# Mutating an antibody against a CDGSH iron-binding protein

Our target is an iron-binding zinc finger CDGSH type domain-containing protein from Neognathae.

Target sequence: MRMLSPAALVTLVRAAAGGGVRRCRAPPAGPRIPAVRRSSGAPQPVVAAKEPFPVELKAGKTYAWCSCGHSKRQPFCDGAHKKAAPGLSPLRFTPAEDALVWLCGCKRTRTPPYCDGTHKEEAVQGAPLPPRP

Starting antibody Fv, with heavy (HC) and light (LC) chains each numbered sequentially: VH: DVQLQESGPSLVKPSQTLSLTCSVTGDSRTSGYLSWIRKFPGNRLEYMGYVYSNIYTDYNPSLKSRISITRDTSKNQYYLDLNSVTTEDTATYYCANSLYVYWGQGTLVTVSA VL: DIVLTQSPATLSVTPGNSVSLSCRASQSVYSYLHWYQQKSHESPRLLIKAASERLSGIPSRFSGSGSGTDFTLSINSVETEDFGMYFCQQYASLPPTFGGGTKLEIK

Every structure and binding effect here is a computational prediction rather than a laboratory measurement.

## HC tyrosine 50 to threonine, HC tyrosine 102 to phenylalanine, LC serine 93 to threonine

We begin with three mutations. HC Tyr50 rests against target Trp102, HC Tyr102 has no lasting contact, and LC Ser93 hydrogen-bonds to target Glu51.

Together, they are predicted to make the binder neither tighter nor looser, so the starting sequence remains our working design. The pose shifts and HC Thr50 loses the tryptophan contact, while LC Thr93, which also carries a hydroxyl, keeps the hydrogen bond.

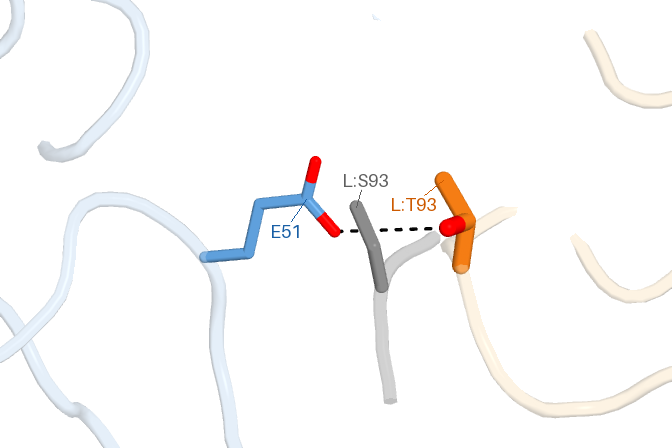
LC serine 93 to threonine beside target Glu51, with old side chains gray, new ones orange and target residues blue. Dashes in these pictures mark polar contacts in a single prediction; a bond that most other predictions lack is treated as absent in the text.

## HC tyrosine 52 to phenylalanine, HC serine 98 to lysine, LC tyrosine 91 to asparagine

Here HC Tyr52 has no stable contact, and HC Ser98 grazes target Leu100. LC Tyr91 lies against target Pro54 and Leu100, with a backbone hydrogen bond to Trp102.

This variant is computed to bind far worse, and we discard it. No reliable pose emerges. Losing the ring at LC 91 could uncover a hydrophobic patch, but we cannot separate the three mutations.

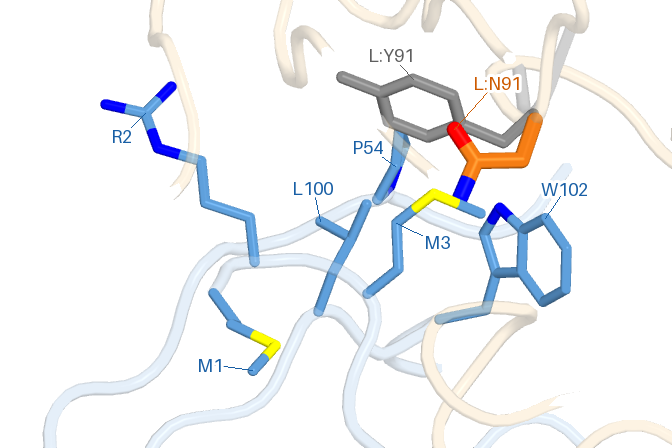
LC tyrosine 91 to asparagine, near target Pro54, Leu100 and Trp102.

## HC isoleucine 55 to glycine

Next we remove a side chain in CDR-H2 that has no regular contact with the target.

The variant is expected to bind on par with the working design, which stays. As the pose shifts, HC Tyr100 gains target Leu100 and HC Tyr56 loses target Tyr114, changes that may offset each other.

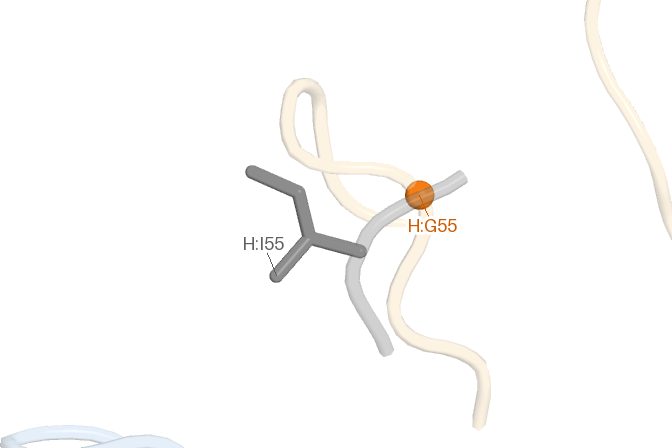
HC isoleucine 55 to glycine, with the old binder overlaid on the new pose and no target residue close enough to draw.

## HC serine 31 to glutamate, HC serine 98 to arginine, LC serine 93 to arginine

Now three serines become charged. HC Ser31 brushes target Glu97, HC Ser98 brushes Leu100, and LC Ser93 hydrogen-bonds to Glu51.

We drop this one, as it is predicted to bind worse. Without a dependable pose we can only speculate: HC Glu31 may repel target Glu97, or an arginine may be too bulky.

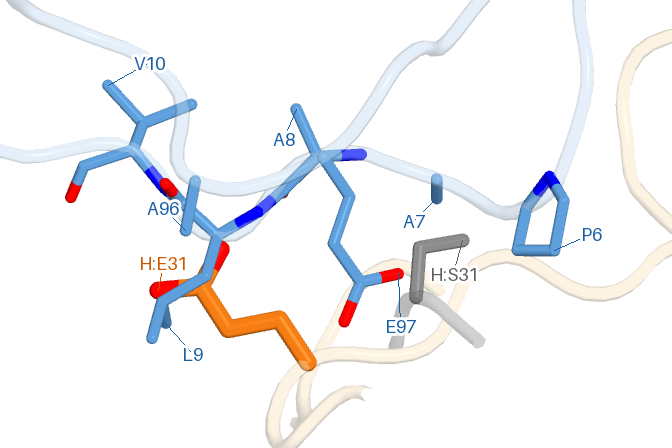
HC serine 31 to glutamate, overlaid on the earlier pose near target Ala96 and Glu97.

## HC aspartate 58 to asparagine

This mutation removes a charge from a CDR-H2 residue with no lasting target contact.

The variant shows essentially unchanged predicted binding, and we keep the working design. The pose moves, but the asparagine finds no partner either, which probably explains the indifference.

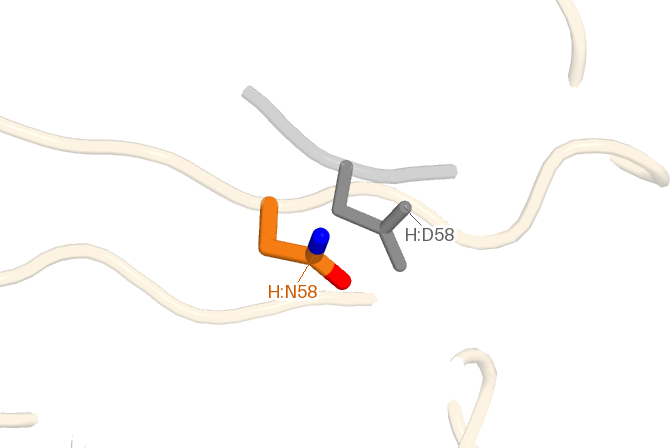
HC aspartate 58 to asparagine, with no target residue close enough to draw.

## HC tyrosine 50 to threonine, HC asparagine 97 to tyrosine, HC leucine 99 to isoleucine

In the working design, HC Tyr50 touches target Trp102, HC Asn97 has no persistent contact, and HC Leu99 sits against target Ala99 and Leu100.

These mutations are predicted to be detrimental, so we leave them behind. In a different pose, HC Ile99 meets target Leu100, Val101 and Trp102, while the other two new residues stay unengaged. The contacts alone don't explain the loss.

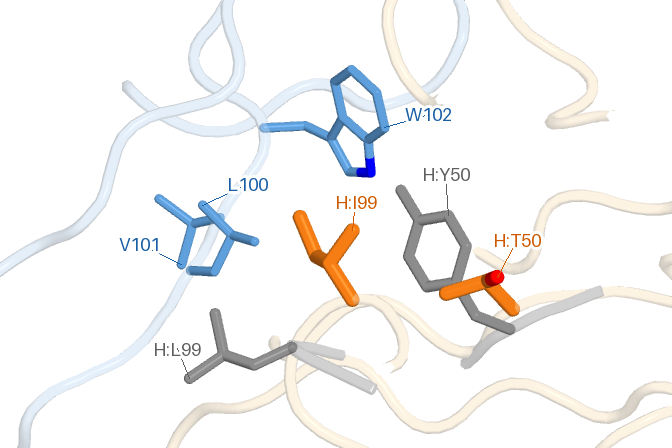
HC leucine 99 to isoleucine and tyrosine 50 to threonine near target Leu100, Val101 and Trp102, with the old binder overlaid on the new pose.

## HC tyrosine 56 to phenylalanine, HC leucine 99 to arginine, LC serine 93 to aspartate

HC Tyr56 leans on target Tyr114, HC Leu99 on Ala99 and Leu100, and LC Ser93 bonds to Glu51.

This combination is predicted to make a tighter binder, and it becomes our working design. In a shifted pose, HC Phe56 covers target Thr111, Tyr114 and Cys115, while HC Arg99 retains only Leu100. LC Asp93 touches target Pro52 and hydrogen-bonds to His119. LC Tyr30 takes over the bond to Glu51, and LC Leu94 leaves Pro52. Broader packing and the new histidine bond may both help, though this design isolates neither.

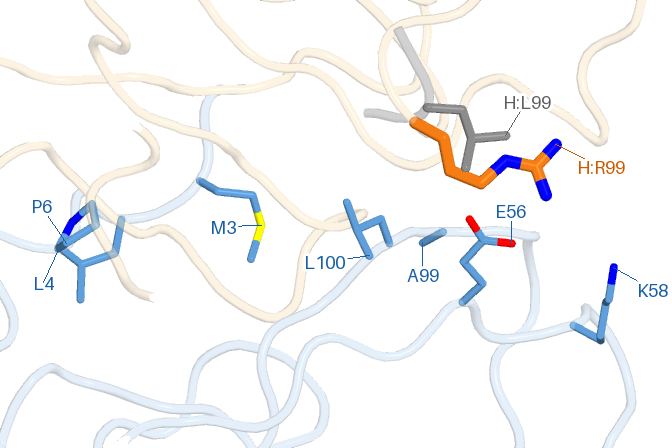
HC leucine 99 to arginine, near target Glu56, Ala99 and Leu100.

## LC alanine 92 to aspartate

This small CDR-L3 residue lightly touches target Pro52, Pro54 and Trp102.

The aspartate variant is modelled to bind far worse, yields no trustworthy pose, and is set aside. A carboxylate is costly to bury, and here it would plausibly sit among nonpolar rings, close to the target's acidic Glu51.

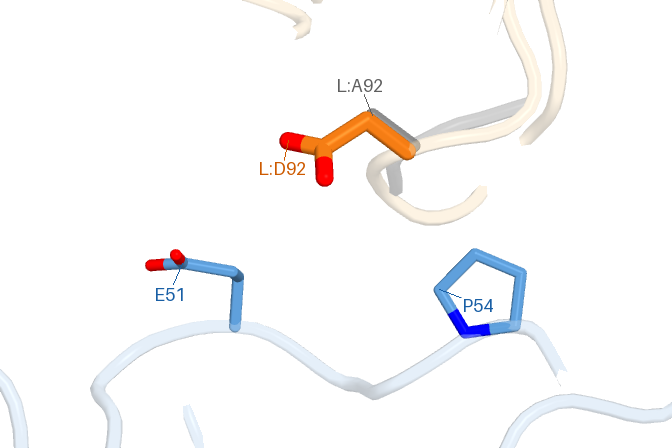
LC alanine 92 to aspartate, overlaid on the earlier pose near target Glu51 and Pro54.

## HC arginine 99 to leucine

Now we restore the original residue where HC Arg99 contacts target Leu100.

Binding is expected to roughly match that of the working design, so the arginine stays. Leucine touches target Glu56 and Leu100, suggesting that either side chain supplies enough hydrocarbon surface. The earlier gain therefore probably comes from HC Phe56, LC Asp93 or both.

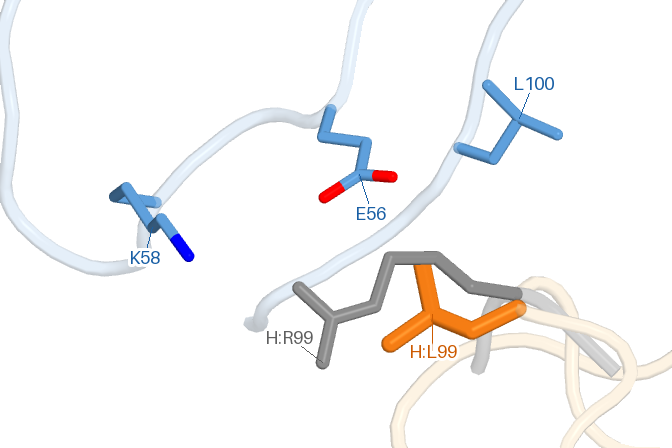
HC arginine 99 to leucine, near target Glu56, Lys58 and Leu100.

## HC phenylalanine 56 to aspartate

This ring lies across target Thr111, Tyr114 and Cys115.

We drop the variant, since it is expected to bind far worse. No convincing pose remains. A short, charged side chain presumably cannot replace the packing that an aromatic ring offers target Tyr114.

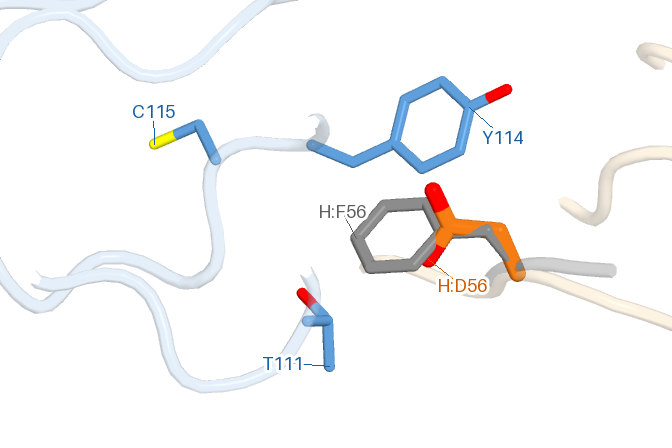
HC phenylalanine 56 to aspartate, overlaid on the earlier pose near target Thr111, Tyr114 and Cys115.

## HC tyrosine 52 to asparagine, HC arginine 99 to glutamate, LC proline 95 to arginine

In the working design, HC Tyr52 now touches target Tyr114. HC Arg99 contacts Leu100, and LC Pro95 skims Lys120.

The prediction shows sharply reduced binding and no reliable pose, so none of these mutations survives. Each is suspect: HC Asn52 gives up hydrophobic surface, HC Glu99 approaches target Glu56 and Asp98, and LC Arg95 may reshape its loop.

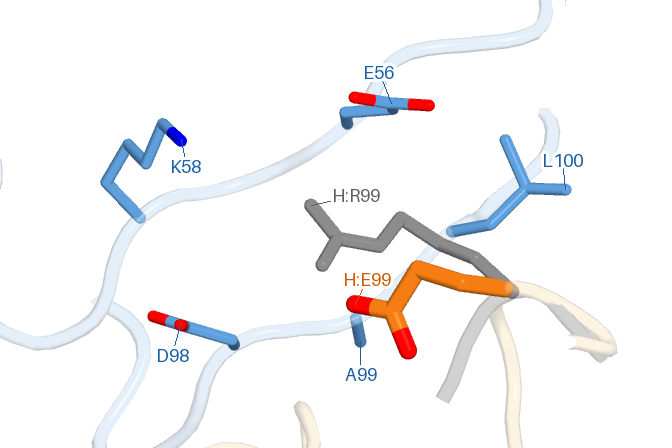
HC arginine 99 to glutamate, overlaid on the earlier pose near target Glu56, Asp98 and Leu100.

## LC aspartate 93 to tyrosine

The aspartate sits against target Pro52 and hydrogen-bonds to His119.

Applied to this binder, tyrosine is predicted to be highly detrimental, and we keep aspartate. The ring touches target Glu51 instead, and the pose shifts. LC Tyr30 loses its bond to Glu51, and LC Leu94 its backbone bond to Lys120. HC Arg99 gains a salt bridge to target Asp98 and LC Leu94 regains Pro52, but these apparently cannot repay the lost hydrogen bonds.

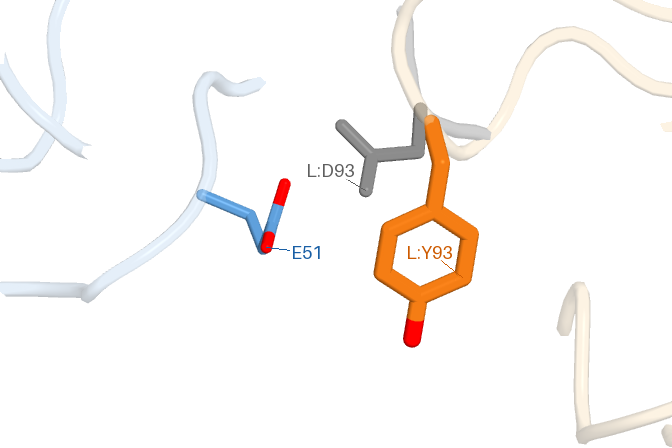
LC aspartate 93 to tyrosine near target Glu51, with the old binder overlaid on the new pose.

## HC tyrosine 52 to leucine

We return to HC Tyr52, which rests on target Tyr114.

Leucine is computed to make a tighter binder, and we carry it forward. With a shift in pose, it keeps target Tyr114 and adds Val101. A compact, branched hydrocarbon may fit between them better than a flat ring.

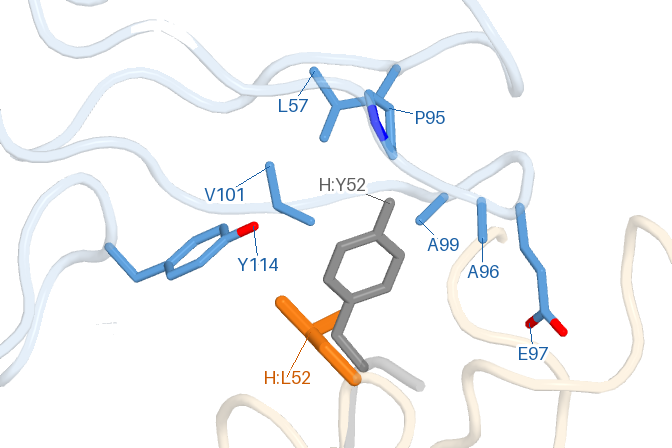
HC tyrosine 52 to leucine, near target Val101 and Tyr114.

## HC tyrosine 33 to serine, HC isoleucine 55 to glycine, LC tyrosine 30 to lysine

HC Tyr33 contacts target Glu97 and Ala99, with a backbone hydrogen bond to Glu97. HC Ile55 grazes target Thr11 and Tyr114, and LC Tyr30 hydrogen-bonds to Glu51.

This variant is predicted to bind better, and we adopt all three mutations. The pose shifts, HC Ser33 only skims target residues 97 to 99, and HC Gly55 has no lasting contact. LC Lys30 forms a salt bridge with target Glu51. That charge pairing is an attractive explanation, but it is never tested alone.

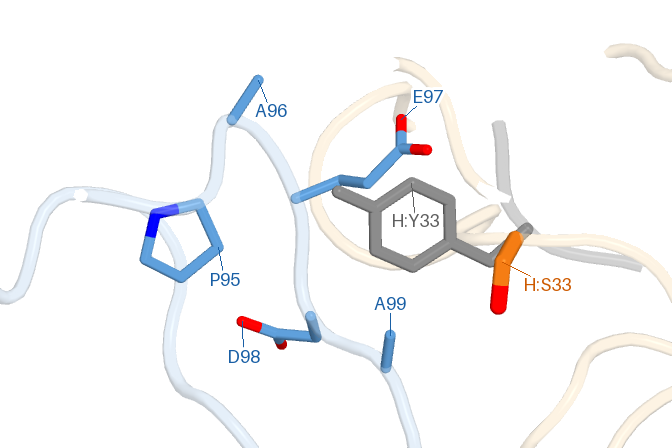
HC tyrosine 33 to serine, near target Glu97, Asp98 and Ala99.

## What the predictions favor

That design is our best overall, predicted to bind far better than the start, with a confidently modelled interface. It carries HC Ser33, Leu52, Gly55, Phe56 and Arg99, plus LC Lys30 and Asp93.

Final sequence: VH: DVQLQESGPSLVKPSQTLSLTCSVTGDSRTSGSLSWIRKFPGNRLEYMGYVLSNGFTDYNPSLKSRISITRDTSKNQYYLDLNSVTTEDTATYYCANSRYVYWGQGTLVTVSA VL: DIVLTQSPATLSVTPGNSVSLSCRASQSVKSYLHWYQQKSHESPRLLIKAASERLSGIPSRFSGSGSGTDFTLSINSVETEDFGMYFCQQYADLPPTFGGGTKLEIK

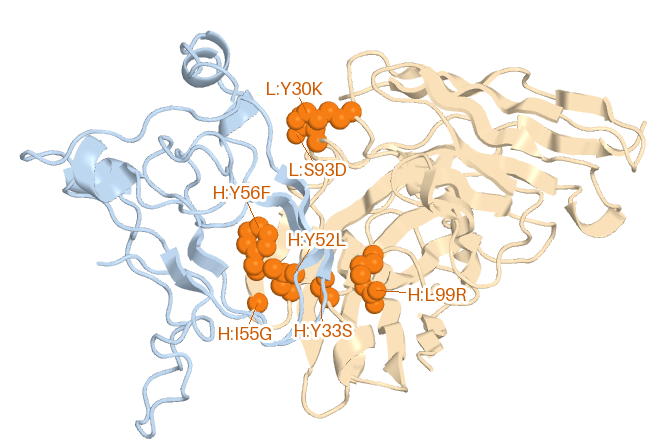
The final complex, with the target pale blue, the binder pale orange and mutated side chains as orange spheres.

The predictions favor nonpolar cover for the target's strands. HC Tyr50, LC Leu94 and LC Pro96 meet target Trp102, while LC Tyr91, LC Tyr32 and HC Tyr100 cover Pro54 and Leu100 between them. Around target Tyr114, the models prefer leucine at HC 52 and an aromatic ring at HC 56. HC 99 accepts leucine or arginine.

Around that core, they favor matched polar partners: LC Asp93 for target His119, LC Lys30 for Glu51, and the framework residues LC Lys49 and Asp1 for Glu56 and Lys120.

They disfavor aspartate at HC 56 or LC 92, and tyrosine at LC 93. Long, positive side chains at HC 98 appear only in losing combinations, so they call for caution. This target seems to want its hydrophobic patches covered, with charges placed where they find a partner.